Student: The target is sigma-70 region 2 from *Paraprevotella*, and the sequence may be one domain of the whole protein. In bacteria, this region helps RNA polymerase recognise promoters. The binder is a nanobody. Here are the two chains.
Target: MEKTEFEIAASMLRGKLVDIARFYLSDEDEAEDIVQEAMLKLWLVRDRIDREKNIAPMGMTVTRNLCIDRLRRLKTHPHESLTGHDAPDGQRSAQAMMEDRENAEWMRGAVRNLPDKYRAVLRMRQVEHLEMGEIARIIGATEGVVRTILSRARKQMMEQLKARRD
Starting binder: DVQLVESGGGLVQPGGSLRLSCAASESIFRYNYMAWYRQGPGEQRELVAVIDKKQETAYADSVKGRFTISRDNAKNMVYLLMSNLRPEDTAVYYCNRMFHYPWGQGTQVTVSS

The two are predicted to dock like this:
């Protein structure tokens, strides 16, 4: 990708990367540093990027992975409590409840109440549609741990939904 | 408040050297990355060199081996030592965090015989 093409594409992408980083990281200064690091990584490989390819998917992936790396040091890892197994297959999910606008706004608030790692894994599964093995590699865990995180995240979402209805 | 002050530009002959300086406010310098950009006549501003708090650097290919970025974290200063200057290095040079506004006034570097 030519230097001028990269600068224009990066400028257009920056706002989206900030939004992603702020989703994962509560500290706005850390989120800004992550975005700068992501843009630097894209800049370093700019000559290997096909001029016809959109850099946005790569930028979003790099940004998410950097955020996850920052979060991996948190003591809120759920892998110690792997006793709950939800049947996530075929059940009515929190995703079905997000089809309405009012429910979508409520769901965003409920997602913010989740522990950081639960929120991160839920986004990778529900928004990015990543497979369980890929999510496991990204967070440095097993697929079993990913299933447990998803089950607990969905359970906490459902508990908040019950409280709303009551 | 003045957040960025670039200095050290001037007129120099091809093959010559210049050292640019940048004084940044604490609100800018607290972030990990500082960079030098340049904007030639009629061109887009382009990234030239980057340095992090640990003094790790990266350069555009066009300046690699000729330019050296450095920083003094205690003084909130960033520098660009430019050597073996060429006419194509003629530009206004800016320092900042990567992809951040606002910009300083910059410092003009003109390389001509």
């Amino acid at each position: 990708m030519e230097k001028t093409e990269f600068e224009i594409a990066a400028s257009m992408l920056r706002g989206k990367l900030v939004d992603i980083a702020r989703f994962y990281l509560s500290d706005e200064d850390e989120a800004e540093d992550i975005v700068q690091e992501a843009m630097l990584k894209l800049w370093l490989v700019r000559d290997r990027i096909d001029r016809e390819k959109n850099i946005a998917p790569m930028g979003m992936t790099v940004t998410r992975n950097l955020c996850i790396d920052r979060l991996r040091r948190l003591k809120t890892h759920p892998h110690e409590s792997l006793t709950g197994h939800d049947a996530p297959d075929g059940q009515r999910s929190a995703q079905a409840m997000m089809e309405d606008r009012e429910n979508a706004e409520w769901m965003r608030g409920a997602v913010r109440n989740l522990p950081d790692k639960y929120r991160a894994v839920l986004r990778m599964r529900q928004v990015e549609h990543l497979e369980m093995g890929e999510i496991a590699r990204i967070i440095g865990a097993t697929e079993g741990v990913v299933r447990t995180i998803l089950s607990r995240a969905r359970k906490q979402m459902m508990e908040q939904l019950k409280a709303r209805r009551d | 408040d003045v957040q960025l002050v670039e200095s050290g530009g001037g007129l120099v002959q091809p093959g010559g050297s210049l050292r640019l300086s940048c004084a940044a406010s604490e609100s800018i310098f607290r972030y990990n990355y500082m960079a030098w950009y340049r904007q030639g006549p009629g061109e887009q501003r382009e990234l030239v060199a980057v340095i992090d708090k640990k003094q790790e650097t990266a350069y555009a290919d066009s300046v690699k081996g000729r330019f050296t970025i450095s920083r003094d974290n205690a003084k909130n200063m960033v520098y660009l030592l430019m050597s073996n200057l060429r006419p194509e290095d003629t530009a206004v040079y800016y320092c900042n965090r990567m992809f951040h506004y606002p910009w300083g006034q910059g410092t003009q570097v003109t390389v001509s015989s």
How does the starting design sit on the target?

Tutor: Everything here, the structures as well as the verdicts on binding, comes from computation, and no experiment stands behind it. Residues are numbered sequentially along each chain. The modelled nanobody sits on helices of the target, which offer two kinds of surface. One is acidic, with Asp29, Glu32 and Asp33. The other is greasier, with Ala10, Met39, Leu40 and Trp43.

In the binder's CDR1, Arg30 forms a salt bridge with target Asp29, Tyr31 hydrogen-bonds to that same Asp29, and Tyr33 lies over Gln36, Glu37 and Leu40. In CDR2, Val50 touches Leu40. In CDR3, Arg97 pairs with Glu32, Met98 rests on Gln36 and Leu40, and Phe99 reaches Ala10 and Met39. The framework helps too: Glu46 pairs with Lys3, and Leu47 sits against Trp43.

Student: The first step puts V50I into the starting design, in CDR2. Is this substitution expected to increase the binder's affinity for the target?

Tutor: No; a large decrease is predicted, so the starting design remains the best design so far. Val50 touches target Leu40, whereas Ile50 sits against Trp43 instead. Tyr33 even gains a backbone hydrogen bond to Gln36, which doesn't rescue the result. Perhaps there is little room here for a bulkier side chain.

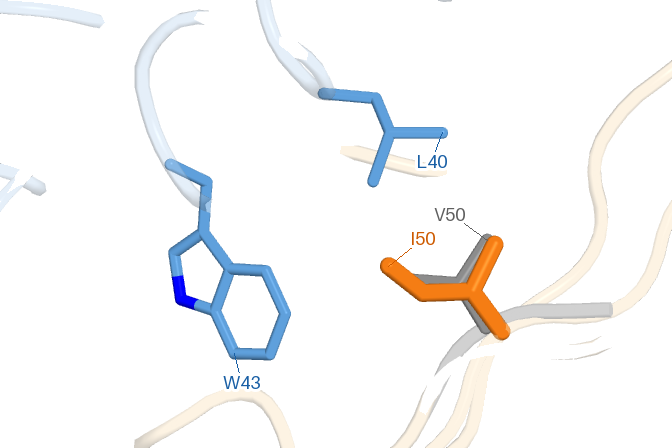
Close-up of V50I, with the old side chain in gray, the new one in orange and target residues Leu40 and Trp43 in blue. The close-ups each come from a single predicted structure, whose polar contacts are dashed; the text counts only contacts that most of the models share.

Student: Next is R97P, in CDR3. Gain, loss or no change?

Tutor: Loss, and a large one by prediction; the substitution is dropped. Arg97 forms a salt bridge with target Glu32, though it also lies near Arg14, which carries the same charge. The model doesn't place Pro97 reliably enough to read its contacts. Proline has no charge to offer Glu32, which probably contributes.

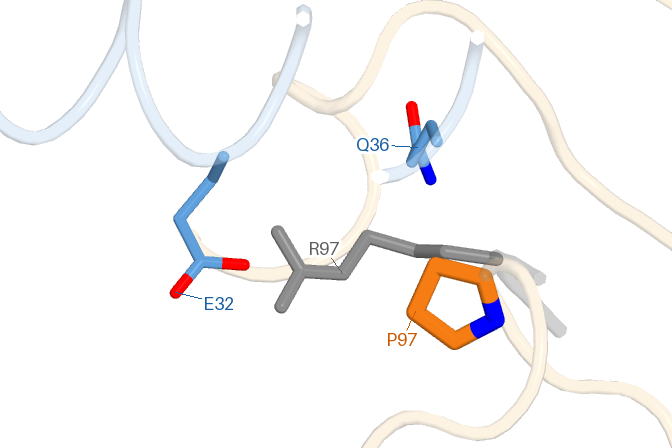
Close-up of R97P, with target residues Glu32 and Gln36.

Student: Step three tries Y33T, in CDR1. What verdict would you give it for binding the target?

Tutor: Unfavourable; binding is predicted to go down, and Tyr33 stays. Tyr33 covers Gln36, Glu37 and Leu40 on the target. Thr33 keeps none of that contact, offering only a backbone hydrogen bond to Gln36. Nearby, Arg30 loses its salt bridge with Asp29, and Tyr31 its hydrogen bond to the same residue. A small side chain likely leaves too much of this surface uncovered.

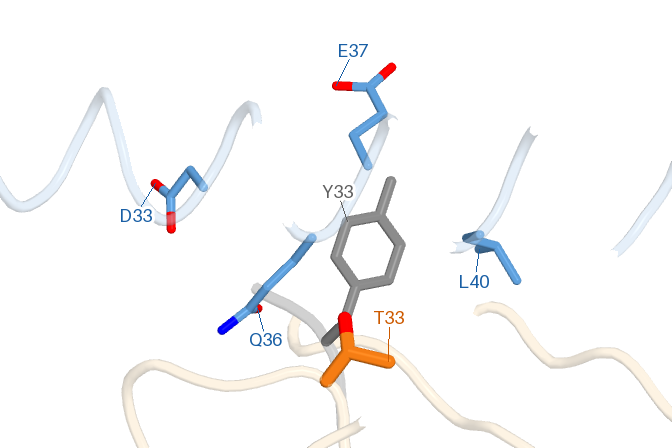
Close-up of Y33T, with target residues Asp33, Gln36, Glu37 and Leu40.

Student: Now F99T, in CDR3. If it were adopted, would it be worth keeping for binding purposes?

Tutor: No, binding is predicted to decline sharply with it, so Phe99 remains. Phe99 rests on target Ala10 and Met39, and its backbone hydrogen-bonds to Arg14. For Thr99 the model gives no dependable placement. Threonine is small and lacks an aromatic ring, so it plausibly can't fill the same greasy site.

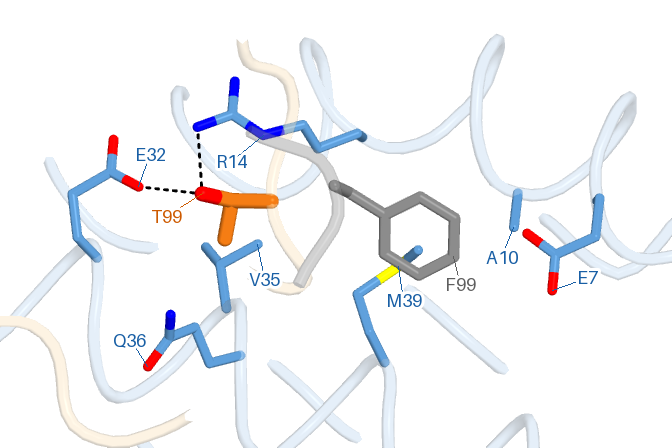
Close-up of F99T, with target residues Glu7, Ala10, Arg14, Glu32, Val35, Gln36 and Met39.

Student: Step five is Y59W, in CDR2. Is the Y59W variant going to bind the target worse?

Tutor: No, about equally, according to the prediction; with no advantage shown, Tyr59 is kept. Both the old tyrosine and the new tryptophan only graze target Trp43. A position so near the margin probably has little influence either way.

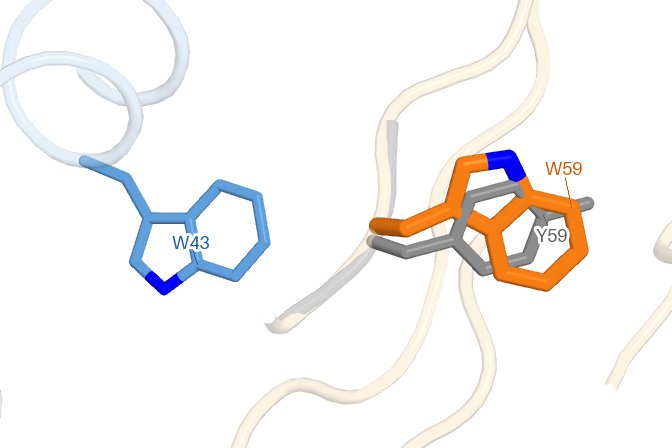
Close-up of Y59W, with target residue Trp43.

Student: Back to CDR3, with F99Y. Should it go into the affinity-maturation round?

Tutor: Yes; it is predicted to boost binding, and the starting design carrying F99Y becomes the best design so far. Tyr99 keeps Phe99's contacts with target Ala10 and Met39 and its backbone hydrogen bond to Arg14. It adds contact with Glu7, including a hydrogen bond. Tyrosine is essentially phenylalanine plus a hydroxyl, so the likely benefit is a polar partner for Glu7 at no cost in aromatic contact. Met98 beside it also gains contact with Met39 and a backbone hydrogen bond to Gln36.

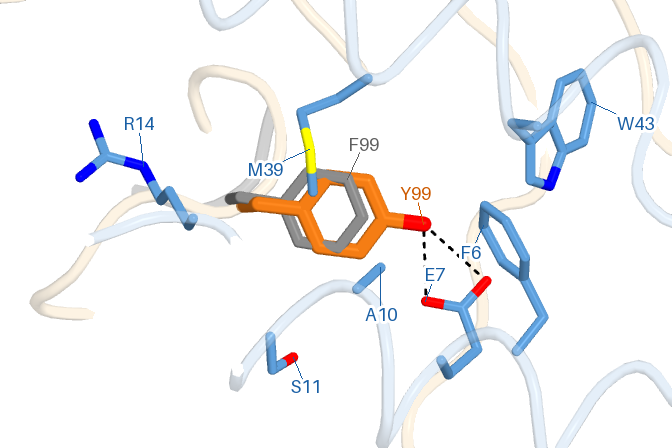
Close-up of F99Y, with target residues Phe6, Glu7, Ala10, Ser11, Arg14, Met39 and Trp43.

Student: With Tyr99 in place, step seven returns to CDR2 with V50M. Is an increase in affinity expected?

Tutor: No; the prediction is a large decrease, and Val50 stays. Met50 still touches target Leu40, as Val50 does, but Met98 loses its contact with Met39. Methionine is longer than valine, so crowding is again a reasonable guess, though the contacts alone don't account for so large a drop.

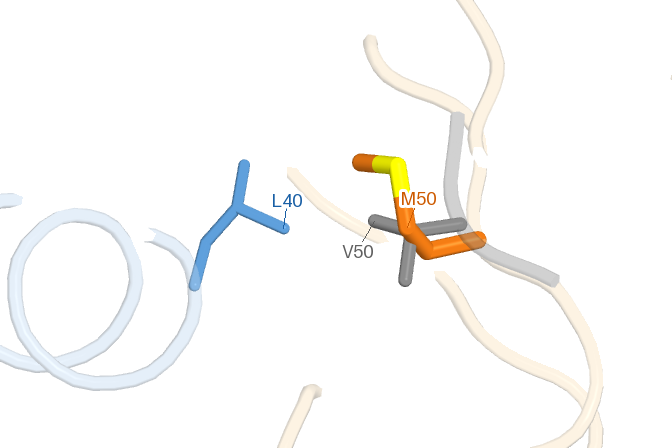
Close-up of V50M, with target residue Leu40.

Student: And R97W, in CDR3: gain, loss or no change?

Tutor: A large loss is predicted, and Arg97 is retained. Arg97 holds target Glu32 through a salt bridge. Trp97 makes only slight contact with Glu32 and Gln36, and the backbone hydrogen bonds from Met98 to Gln36 and from Tyr99 to Arg14 disappear. Tryptophan is large but uncharged, so size doesn't seem to replace the positive charge.

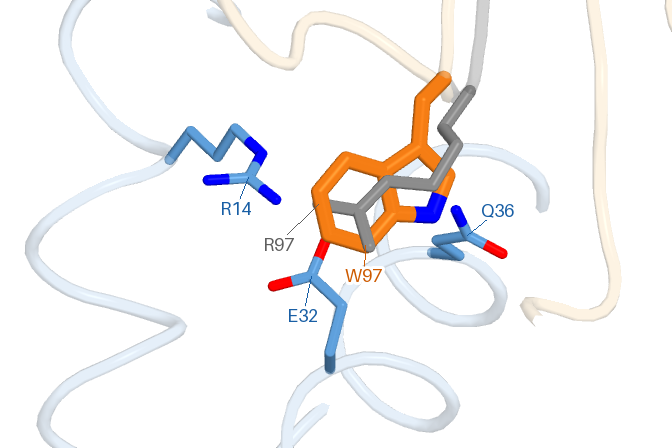
Close-up of R97W, with target residues Arg14, Glu32 and Gln36.

Student: Step nine puts a polar side chain at the same place, R97N. What is the verdict for binding?

Tutor: Unfavourable; binding is predicted to fall heavily, so Arg97 stays once more. The model is too unsure of Asn97's position for its contacts to be read. Asparagine is polar but neutral, so it can't form the salt bridge that Arg97 makes with target Glu32, which may be part of the problem.

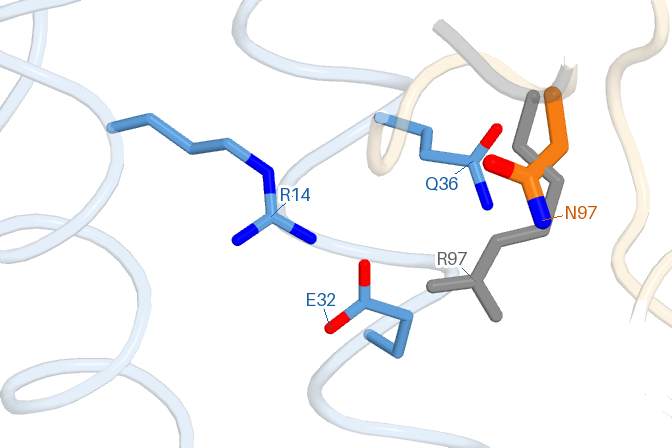
Close-up of R97N, the variant laid onto the earlier design's pose, with target residues Arg14, Glu32 and Gln36.

Student: Now the new tyrosine is itself replaced, by Y99H. Would that be worth keeping for binding?

Tutor: No, the prediction has binding declining steeply, and Tyr99 remains. His99 still meets target Ala10 and Met39 and keeps the backbone hydrogen bond to Arg14, but all contact with Glu7 goes. Met98 also loses its hold on Gln36. Histidine's ring is smaller and more polar than tyrosine's, which probably suits this mostly greasy site less well.

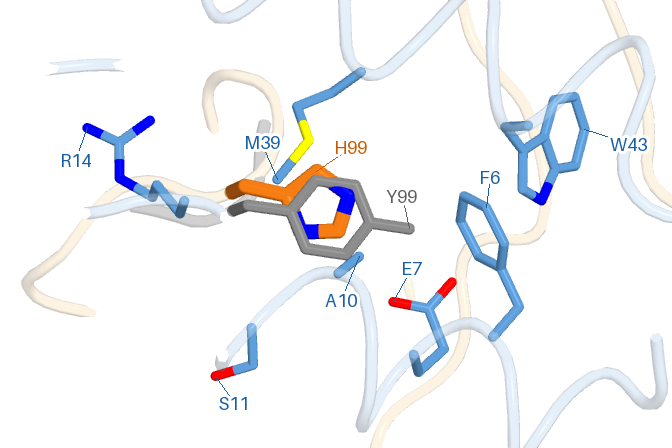
Close-up of Y99H, with target residues Phe6, Glu7, Ala10, Ser11, Arg14, Met39 and Trp43.

Student: Step eleven tries Y99W at that position. Is this variant going to bind the target worse?

Tutor: No, about equally, by prediction; it offers no improvement, so Tyr99 is kept. Trp99 retains the hydrogen bond to target Glu7 and the backbone one to Arg14, and it spreads onto Phe6 and Trp43. Against that, Met98 loses its contact with Met39 and its backbone hydrogen bond to Gln36. These gains and losses may roughly cancel.

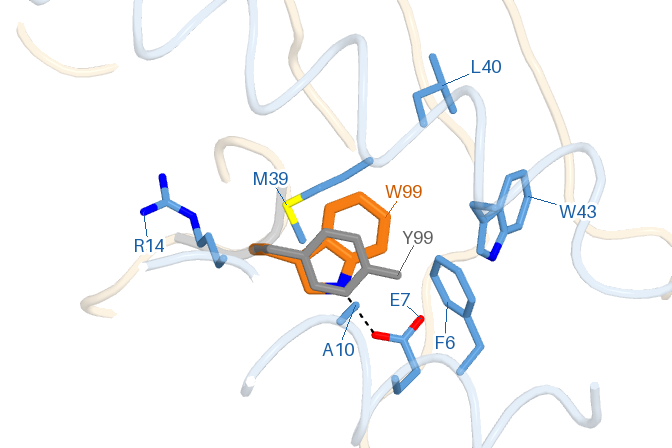
Close-up of Y99W, with target residues Phe6, Glu7, Ala10, Arg14, Met39, Leu40 and Trp43.

Student: Moving to CDR1, there is Y31R. Should it go into the affinity-maturation round?

Tutor: Yes; it is predicted to improve binding, and the design with both F99Y and Y31R is now the best design so far. Tyr31 hydrogen-bonds to target Asp29 and lies against Asp29, Glu32 and Asp33. Arg31 forms a salt bridge with Asp33 and hydrogen-bonds to the backbone of Asp29. Lys53 also gains a salt bridge with Asp33, while Arg30 loses its own with Asp29. A positive charge facing this acidic patch is the likely advantage.

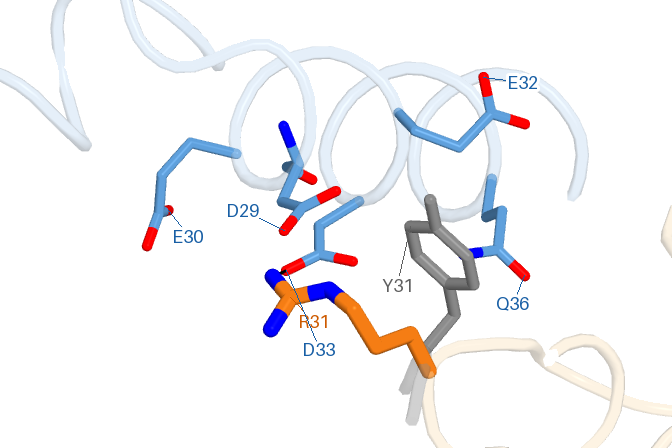
Close-up of Y31R, with target residues Asp29, Glu30, Glu32, Asp33 and Gln36.

Student: Step thirteen is Y33F, which takes only a hydroxyl away. Is it expected to increase affinity?

Tutor: No; a decrease is predicted, and Tyr33 stays. Phe33 still covers target Gln36, Glu37 and Leu40, but the backbone hydrogen bond to Gln36 is gone. The hydroxyl may matter in this partly polar setting, though the contacts don't show it bonding to anything on the target.

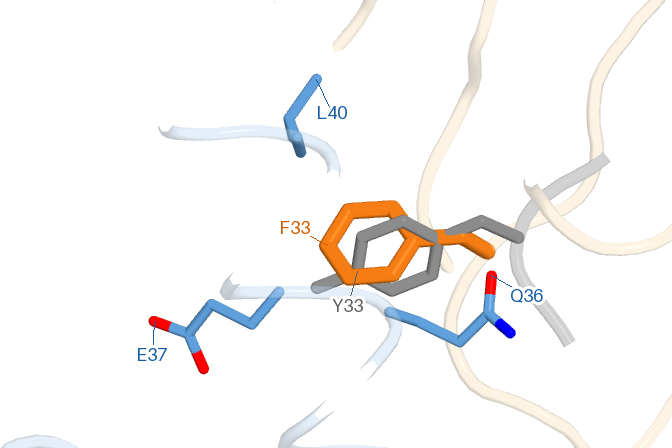
Close-up of Y33F, with target residues Gln36, Glu37 and Leu40.

Student: And Y33L, at the same position: gain, loss or no change?

Tutor: Loss, by prediction, so Tyr33 is kept again. Leu33 holds on to target Gln36 and Leu40, and to the backbone hydrogen bond, but gives up Glu37. The salt bridge between Lys53 and Asp33 vanishes as well. Leucine has neither ring nor hydroxyl, and probably covers this surface less fully.

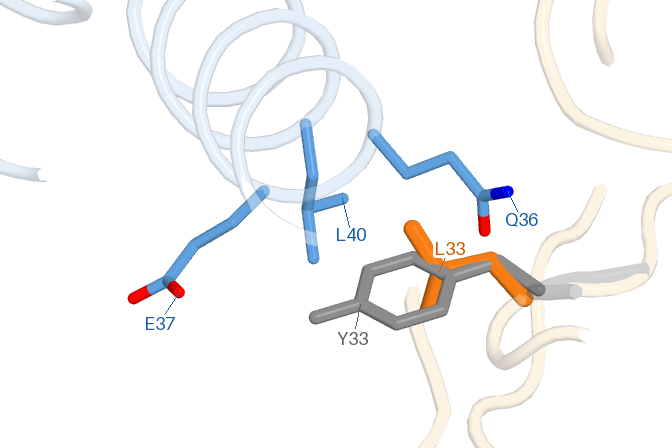
Close-up of Y33L, with target residues Gln36, Glu37 and Leu40.

Student: Next comes N32V, also in CDR1. What verdict does it get for binding?

Tutor: Unfavourable; binding is predicted to go down, and Asn32 stays. Asn32 rests on target Gln36, whereas Val32 turns up against Asp33. Arg31 gains a salt bridge with Asp29, but the backbone hydrogen bonds from Arg31 and Tyr33 to Gln36 are lost, as is Lys53's salt bridge with Asp33. A greasy side chain beside an acidic residue is probably a poor match.

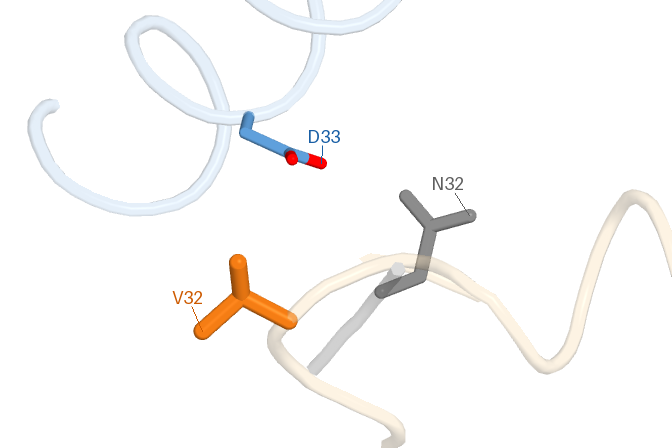
Close-up of N32V, the old binder laid onto the new pose, with target residue Asp33.

Student: That is the last step. Which design ends up best?

Tutor: The starting design with F99Y and Y31R. It is predicted to bind far better than the start, and the model is moderately confident of its interface.
Final binder: DVQLVESGGGLVQPGGSLRLSCAASESIFRRNYMAWYRQGPGEQRELVAVIDKKQETAYADSVKGRFTISRDNAKNMVYLLMSNLRPEDTAVYYCNRMYHYPWGQGTQVTVSS

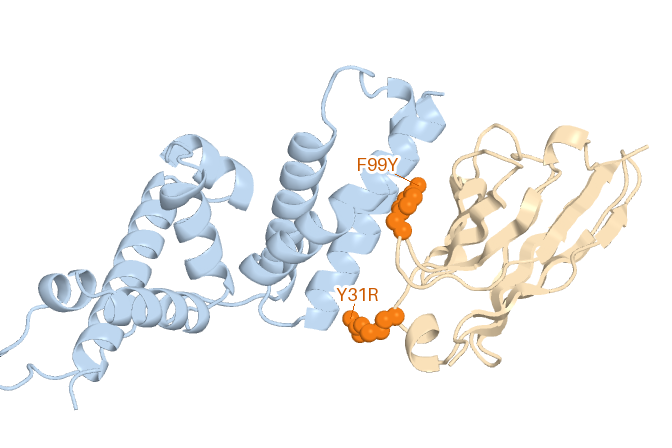
The whole final complex, with the target in pale blue, the binder in pale orange and the side chains that differ from the start as orange spheres.

Student: So what does this target want from a binder?

Tutor: The predictions favor a large aromatic side chain at binder position 99 that can also hydrogen-bond to target Glu7. Tyrosine and tryptophan come out level, phenylalanine trails them, and threonine and histidine fare badly. Position 33 favors tyrosine specifically, since threonine, phenylalanine and leucine all lose ground over Gln36, Glu37 and Leu40.

Facing Asp29 and Asp33, a positive charge at position 31 looks helpful, and asparagine at 32 is preferred to valine. Arginine at 97 is best left alone, as proline, tryptophan and asparagine are all predicted to be much worse. The reason is less settled, because its salt bridge with Glu32 no longer appears in the final model. At position 50, valine is favored over the bulkier isoleucine and methionine, while position 59 seems to matter little.

The things to avoid, then, are small or strongly polar replacements at 99, loss of the charge at 97, and extra bulk at 50.